Stepwise changes to a nanobody designed against a Papaver OTU ubiquitin thioesterase

The binder covered a surface of the Papaver ubiquitin thioesterase OTU made of strands bearing arginine and tyrosine side chains, bordered by helices and loops. Structures and outcomes alike were computed, and nothing was measured in a laboratory.

Target sequence (possibly one domain of the protein): MEGVDGIMVRRSVPSDHSCLFSAIGYVMDHDRNKATELRQVIVQKVASDPTKYTEAFLEVSNEEYCSWIQNSNTWGGAIELSILSEYYQKEIAAYHTDNVRCYVYGEDQKYTEMVLLIYDGRHYDALAISQAYGVSEEFDQTVFPVQEDKSIGRVHELALDLVNEEAR

Starting nanobody sequence: QVQLQESGGGLVQAGGSLRLSCAASAAPGVTLNMGWYRQAPGKERAAAAAAWSGRLTYAADSVKGRFTISRDNAKNTVYLQMNSLKPEDTAVYYCAADDVLHPDKEYWGQGTQVTVSS

Folding the sequences together gives this model.
């Protein structure tokens, strides 16, 4: 068994407009309270590179996007996950329960680690491996090595099992 | 704009194999999730297998162990190897893709018929 020791758990973050950023803060930094900081990271990246972050890419002007995304009442999505993948130098996999799909950000960048999120069409939470139910979140594994064969081992199947249970 | 070209369907005896291919044409820098859906007569279209990245794949329980999806990112092409085919695998198989950065933009192929005879 070359797999993971433990169980896949869903780790809840506050159910508000910053949930994507809270979930990322948890899996990347073990800190659910990073939303203001991460929104600013995105603003800095987008504002500094208007040739990449064009109106065609953002669907609004670069300036409007930057004003929009730093507002705490604004939902994050695919563009923000793409930027945060680059910021942390890790792949991000978002497992969607609403259509049973997985979206991977940063795949082409040869990062050696991946973090996992779960998304139900409205709300993001973090995914982690815990030793057992009832074990402190302090011991969660949230960062998983990406092997040379691009596999993350059994972690993918454990995440799919949880997604399928949540989709029911 | 993304266009999908499917190939490889046909008639095969139960127990046989087929390999489907779907090549995507897309602008540089577009990252696609790609997969295969199937629609049997009188049924709704359902996912058969998907390659969400080069290593994160999905196969429906009804085909797990028999169907293997693989992907050649250099060619932007996904393959479905179908082994141990059963009459209940008879369906139109559709290649589908969506844009990872704009996931509500879905693209579909024309479909290819797979018929498995007893």
């Amino acid at each position: 068994m070359e797999g993971v020791d433990g169980i896949m758990v869903r780790r809840s973050v506050p159910s508000d407009h910053s949930c994507l950023f809270s979930a990322i803060g948890y899996v990347m930094d073990h800190d659910r309270n990073k939303a203001t900081e991460l929104r600013q990271v995105i603003v800095q990246k987008v504002a500094s590179d208007p040739t990449k972050y064009t109106e065609a890419f953002l669907e609004v002007s670069n300036e409007e996007y930057c004003s929009w995304i730093q507002n705490s009442n604004t939902w994050g999505g695919a563009i923000e996950l793409s930027i945060l993948s680059e910021y942390y130098q890790k792949e991000i996999a978002a497992y969607h329960t609403d259509n049973v799909r997985c979206y991977v950000y940063g795949e082409d960048q040869k990062y050696t680690e991946m973090v996992l999120l779960i998304y139900d069409g409205r709300h993001y939470d973090a995914l982690a491996i815990s030793q057992a139910y009832g074990v402190s979140e302090e011991f969660d594994q949230t960062v998983f090595p990406v092997q040379e064969d691009k596999s993350i081992g059994r972690v993918h199947e454990l995440a799919l099992d949880l997604v399928n249970e949540e989709a029911r | 704009q993304v266009q999908l070209q499917e190939s490889g369907g046909g008639l095969v005896q139960a127990g046989g194999s087929l390999r489907l291919s779907c090549a995507a044409s897309a602008a540089p820098g577009v990252t696609l999730n790609m997969g295969w859906y199937r629609q049997a007569p009188g049924k709704e279209r359902a996912a058969a297998a998907a390659a969400w990245s080069g290593r994160l794949t999905y196969a429906a329980d009804s085909v797990k162990g028999r169907f293997t999806i693989s992907r050649d990112n250099a060619k932007n092409t996904v393959y479905l190897q179908m082994n141990s085919l059963k009459p209940e695998d008879t369906a139109v198989y559709y290649c589908a893709a969506d844009d990872v950065l704009h996931p509500d933009k879905e693209y579909w192929g024309q479909g290819t018929q797979v018929t498995v005879s007893s």

Numbering ran sequentially along each chain, without an antibody numbering scheme. The binder's CDR2 loop initially lay against target residues including C102, V104 and H156, while CDR3 reached target F57, R101, Y103 and Y105. At each step a script changed binder residues in the best design so far, and the changes were carried forward only if the prediction improved.

Step 1. With S53Y+V100D introduced, predicted affinity for the target fell. In CDR2, the tyrosine left the serine's partner, target V104, to lie against R101 and C102 and hydrogen-bond to the target V100 backbone. The CDR3 aspartate stayed against target Y103 and Y105. Binder N33 lost its hold on target C102 and Y103, and binder W52 left H156, suggesting that the bulky ring displaced its neighbours.

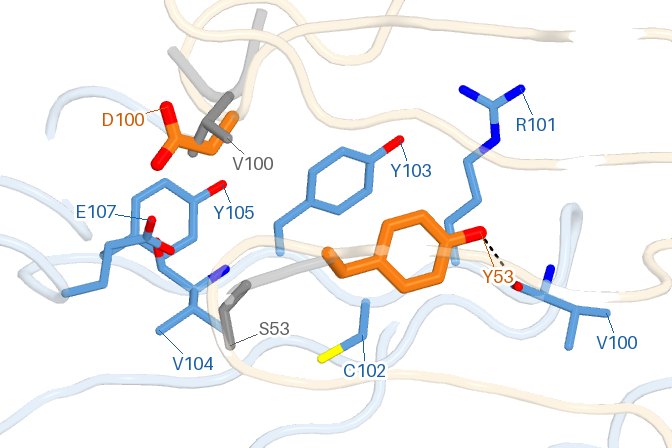
S53Y and V100D near target R101, C102, Y103 and Y105, with old side chains gray, new ones orange and target residues blue. Each close-up shows one of several predicted models, with close polar atoms joined by dashes; only those that persist from model to model count as bonds in the text.

Step 2. Compared with the best design so far, T31V+L101E+P103G was computed to be unfavourable for binding. In CDR3, the glutamate kept the leucine's contact with target F57 and added a hydrogen bond to S82, but the glycine only grazed target Y103, where proline had rested. CDR1 position 31 lost a faint contact with target D108. Losing the rigid proline or placing charge beside a phenyl ring may have outweighed the new bond.

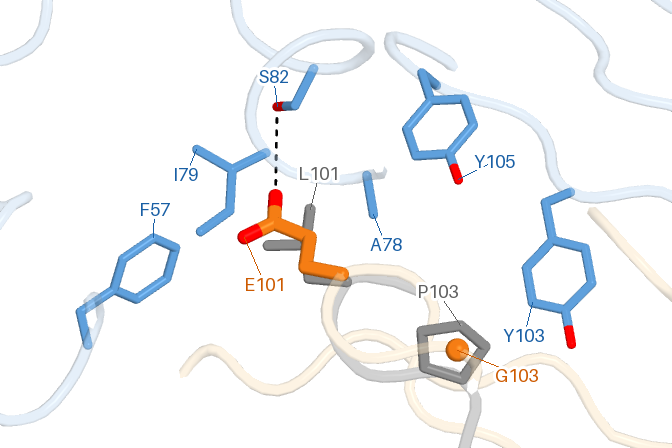
L101E and P103G near target F57, S82 and Y103.

Step 3. Predicted binding after D98T+L101P was worse than that of the best design so far. Binder D98, in CDR3, had formed a salt bridge with target R101 and a hydrogen bond with Y103. The neutral threonine made neither, although it still touched Y103. Since the proline preserved contact with target F57, the lost polar pairing seemed the likelier cause.

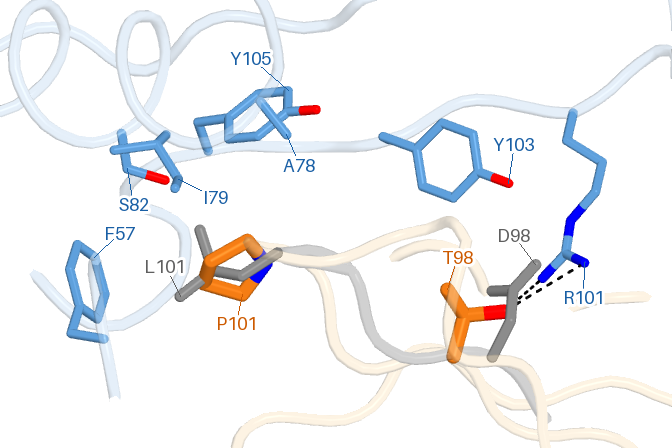
D98T and L101P near target F57, R101 and Y103.

Step 4. With S53T+G54M, the binder was predicted to grip the target better, and both CDR2 changes were kept. The threonine retained the serine's contact with target V104 and also reached E107. The methionine hardly met E107, losing the glycine's backbone hydrogen bond to it. The threonine's extra methyl group may have improved the fit, but the contacts did not clearly explain the gain.

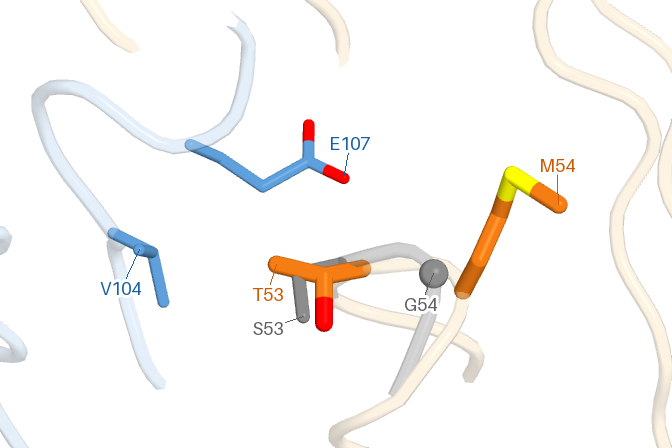
S53T and G54M beside target V104 and E107.

Step 5. Introducing L56K+L101F lowered the predicted affinity sharply. Binder L56, in CDR2, had nestled against target M114, I152 and H156, whereas the lysine touched V104 and M114 instead. The phenylalanine stayed on target F57 and also reached S82. A charged side chain probably suited the leucine's largely nonpolar patch poorly, although the larger ring at 101 could have contributed.

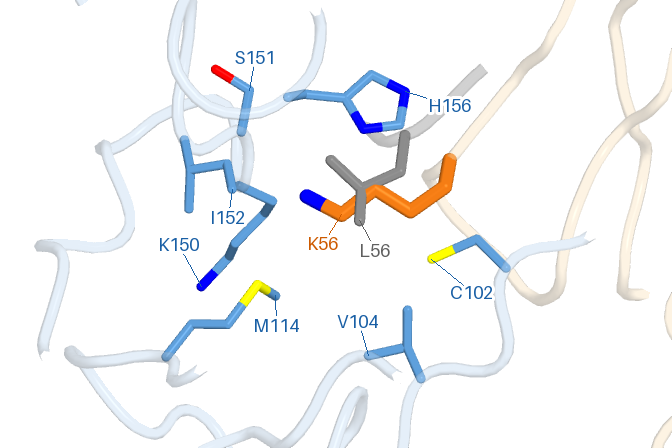
L56K among target V104, M114, I152 and H156.

Step 6. The computed effect of R55G+H102R+E106D on binding was positive, and all three changes were carried forward. In CDR2, the glycine gave up the arginine's salt bridge with target E91 and its contact with V146. In CDR3, where histidine had merely brushed the target, the longer, positively charged R102 formed a salt bridge with E59 and a hydrogen bond to the F57 backbone. Binder D106 preserved the glutamate's salt bridge with target R101, and binder M54 gained a backbone hydrogen bond to E107. These new bonds plausibly outweighed the loss.

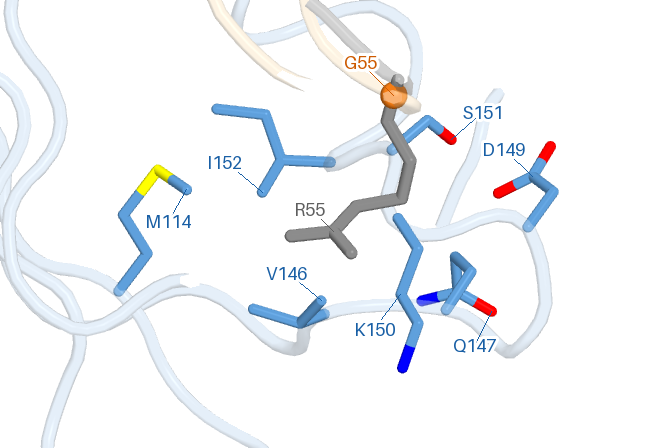
R55G near target V146, D149, K150 and S151.

Step 7. After T31K+K105T, predicted binding surpassed that of the best design so far, and both changes were retained. Where threonine had made no lasting contact, the CDR1 lysine reached target D108 and formed a salt bridge. Position 105 in CDR3 had no stable partner before or after. Binder R102 also gained a hydrogen bond to the target A56 backbone. The new charge pair was the most direct explanation, although it was not tested alone.

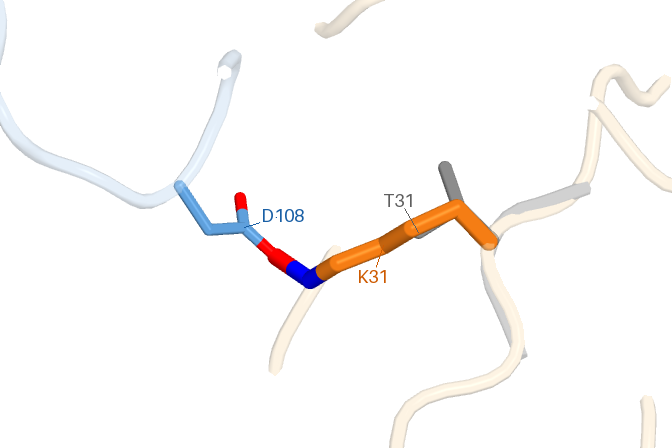
T31K beside target D108.

Step 8. With T53S+R102Y+P103Q, the modelled grip on the target was about the same, so the changes were not kept. The serine touched target V104 and E107 as the threonine had. The tyrosine lost the salt bridge with target E59 and the bond to A56, but still lay against E59 and hydrogen-bonded to the F57 backbone. The glutamine left target A78, stayed on Y103 and added a hydrogen bond to Y105. Alternative contacts apparently compensated for those lost.

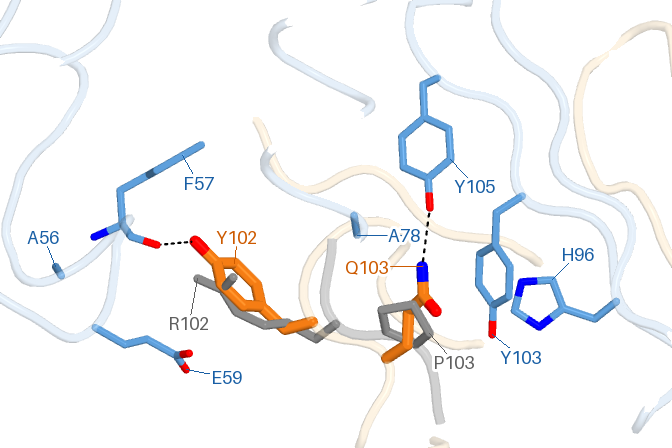
R102Y and P103Q near target F57, E59, Y103 and Y105.

Step 9. Once K31H+W52I was introduced, predicted affinity dropped steeply. Binder W52, in CDR2, had spanned target R101, C102, H156 and L160, while the smaller isoleucine reached only C102. The histidine replaced the lysine's salt bridge to target D108 with a hydrogen bond. Losing the broad indole ring, which bridged a strand and a helix, was probably the larger cost.

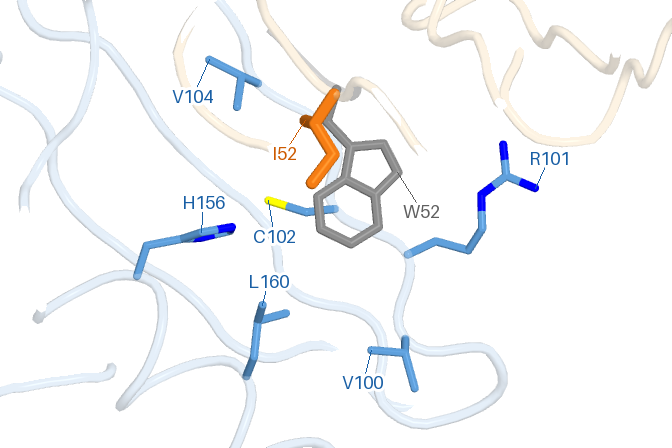
W52I near target R101, C102, H156 and L160.

Step 10. Against the best design so far, N33F+M54Y was computed to weaken binding. Binder N33, in CDR1, had hydrogen-bonded to the target C102 backbone and touched Y103, whereas the phenylalanine lay against R101. The tyrosine rested on target K150, and the backbone hydrogen bond from position 54 to E107 disappeared. Either loss could have contributed.

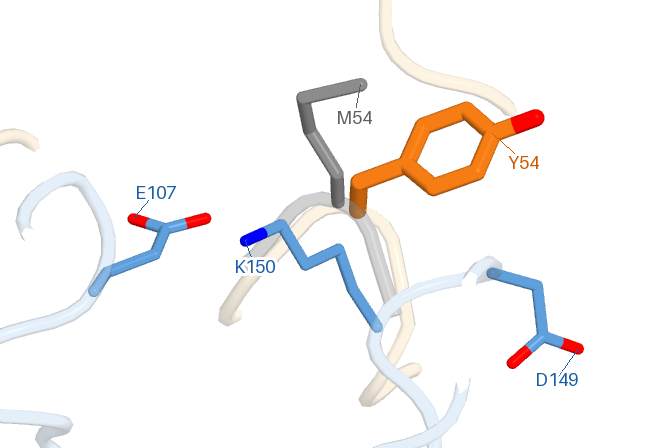
M54Y near target E107 and K150.

Step 11. Predicted binding after N33W+M54E was on par with that of the best design so far, which remained in place. The tryptophan also lacked the bond to target C102, but lay against both R101 and Y103. The glutamate kept the backbone hydrogen bond to target E107. The asparagine's bond therefore appeared dispensable, and the decline in step 10 may instead have reflected lost contact with Y103 or E107.

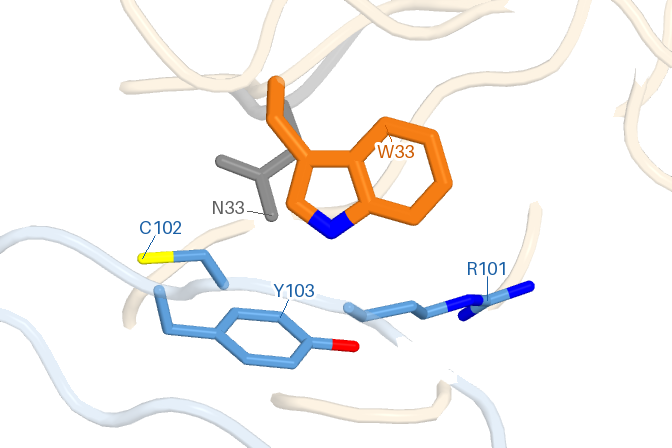
N33W beside target R101, C102 and Y103.

Step 12. With T53K+Y58R+D98A, the binder was expected to grip the target far worse. It could not be placed reliably, so its new contacts were unknown. The changes put long, positive side chains where CDR2 had touched target V104, E107 and V100, and removed the carboxylate that had engaged target R101 and Y103. The last loss echoed step 3, but its share could not be separated.

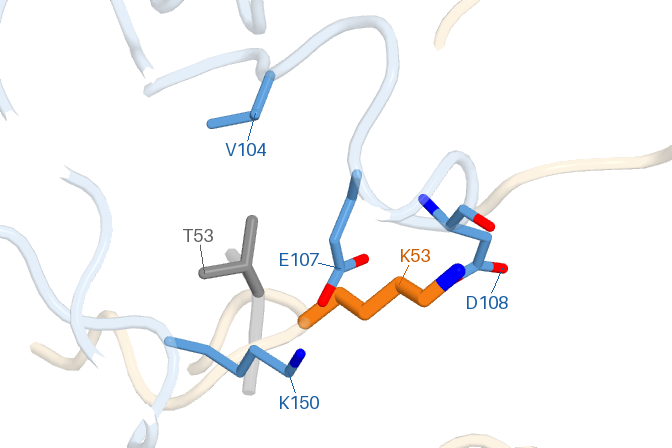
T53K near target V104 and E107, with the variant overlaid on the earlier design's pose.

Step 13. With L56S+D104E introduced, predicted affinity fell markedly. The small, polar serine lost the leucine's contact with target M114 and only skimmed H156, and neighbouring binder T57 lost its backbone hydrogen bond to H156. Position 104 in CDR3 went from marginal contacts to none that persisted. As in step 5, the result suggested that position 56 needed nonpolar bulk.

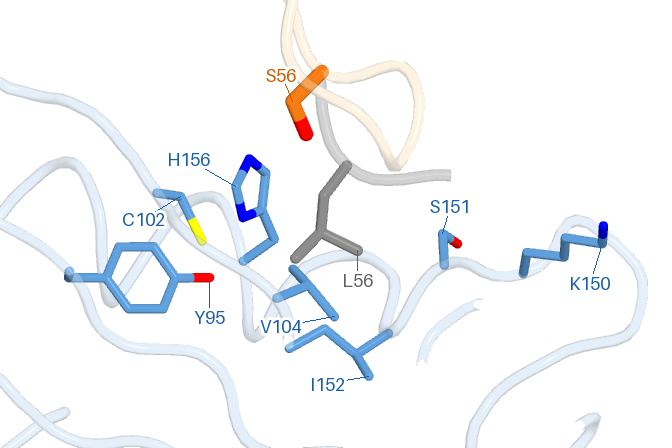
L56S near target V104, I152 and H156.

Step 14. The computed outcome of M54Q+D106N was strongly negative for binding. The glutamine kept the backbone bond to target E107 and added hydrogen bonds to E91 and the K150 backbone. The asparagine, however, reduced the salt bridge with target R101 to a hydrogen bond. Binder N33 also left target Y103, and binder L56 left M114. The lost charge and these shifts may have outweighed the added bonds.

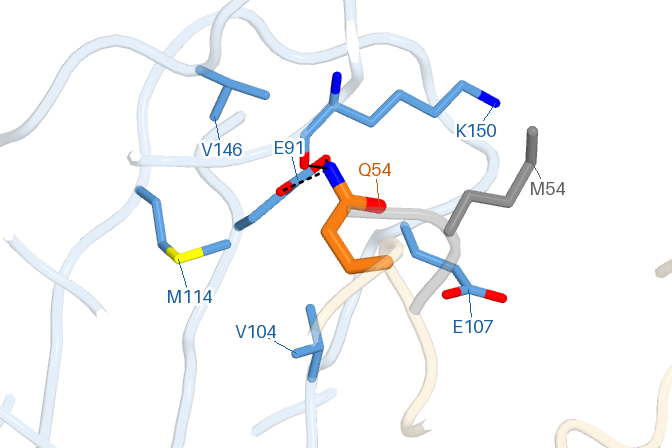
M54Q near target E91, E107 and K150.

Step 15. Binding after G55D+R102L was predicted to be much poorer than that of the best design so far. The aspartate lay against target K150, which the glycine had scarcely reached, but formed no salt bridge. The leucine kept none of the arginine's contacts with target A56, F57 and E59. Unlike the tyrosine of step 8, it had no side-chain hydrogen-bond donor, a plausible reason for the decline.

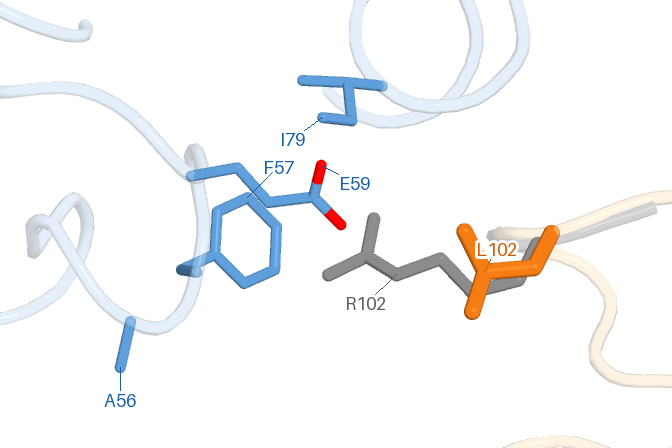
R102L near target A56, F57 and E59.

Step 16. With W52H+G55L+D98I, the predicted grip on the target was far weaker, and no dependable binding geometry emerged. The changes shrank the ring that had spanned target R101, C102, H156 and L160, added bulk near the target K150 loop, and removed an acidic partner of R101. Steps 3, 9 and 12 pointed to positions 52 and 98 as likely contributors.

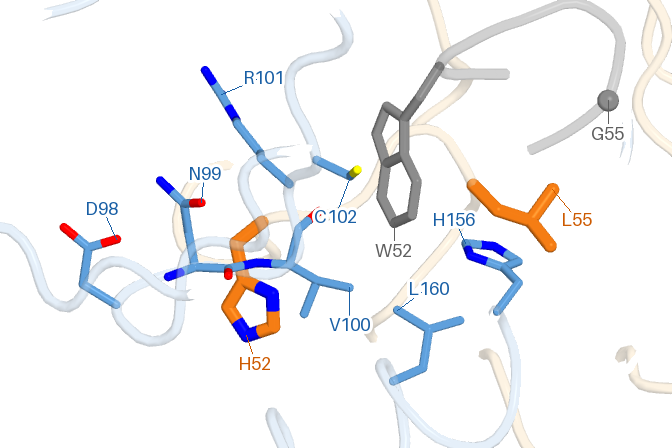
W52H and G55L near target R101, C102, H156 and L160, with the variant overlaid on the earlier design's pose.

Step 17. Introducing L56M+Y58I+R102N greatly reduced the predicted affinity. The methionine preserved the leucine's contacts with target M114 and H156, while the isoleucine touched target L160 in place of V100. The asparagine made no lasting contact where arginine had engaged target A56, F57 and E59. Although polar, it was probably too short to reach them.

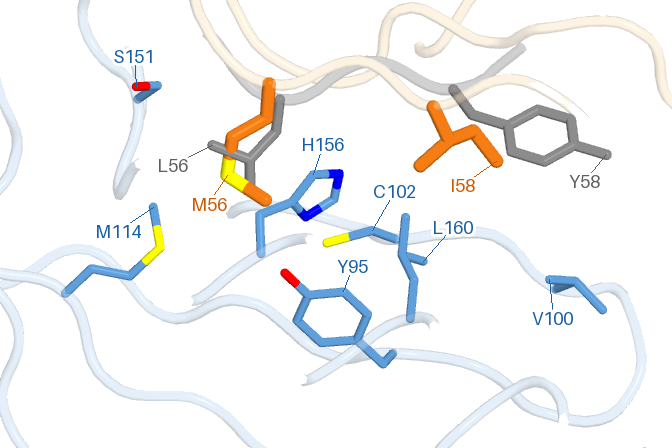
L56M and Y58I near target V100, M114, H156 and L160.

The best design overall emerged from step 7 and carried T31K+S53T+G54M+R55G+H102R+K105T+E106D. It was predicted to bind far better than the starting nanobody, with a confidently modelled interface.

Final nanobody sequence: QVQLQESGGGLVQAGGSLRLSCAASAAPGVKLNMGWYRQAPGKERAAAAAAWTMGLTYAADSVKGRFTISRDNAKNTVYLQMNSLKPEDTAVYYCAADDVLRPDTDYWGQGTQVTVSS

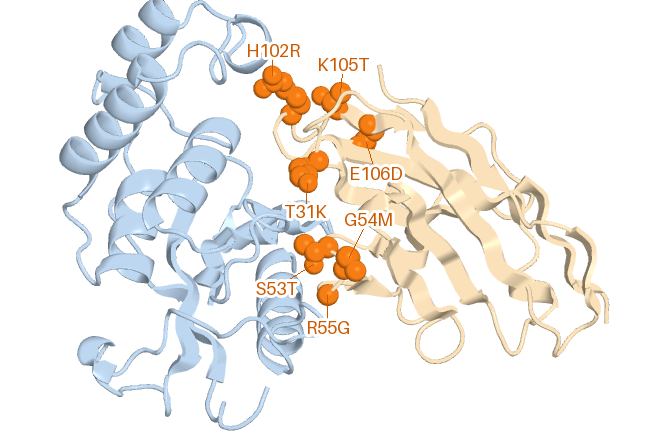
The final complex, with the target pale blue, the binder pale orange and side chains that differ from the start shown as orange spheres.

Because changes always came in groups, preferences at single positions remained inferences. The predictions favoured acidic residues at binder positions 98 and 106 facing target R101, tryptophan at 52 bridging target C102 and H156, and leucine at 56 against target M114 and H156. At the edges, they favoured lysine at 31 for target D108 and a long hydrogen-bond donor at 102 for the target F57 backbone and E59, with arginine or tyrosine both serving. They also favoured a small hydroxyl-bearing residue at 53, glycine at 55, and continued contact with target F57, Y103 and Y105 from binder positions 100 to 103. Positions 33 and 54 tolerated some variation.

The predictions argued against neutralising 98 or 106, shrinking 52, making 56 polar or charged, putting a large side chain at 53, and using a short or nonpolar one at 102. Extra hydrogen bonds did not rescue designs that gave up these features.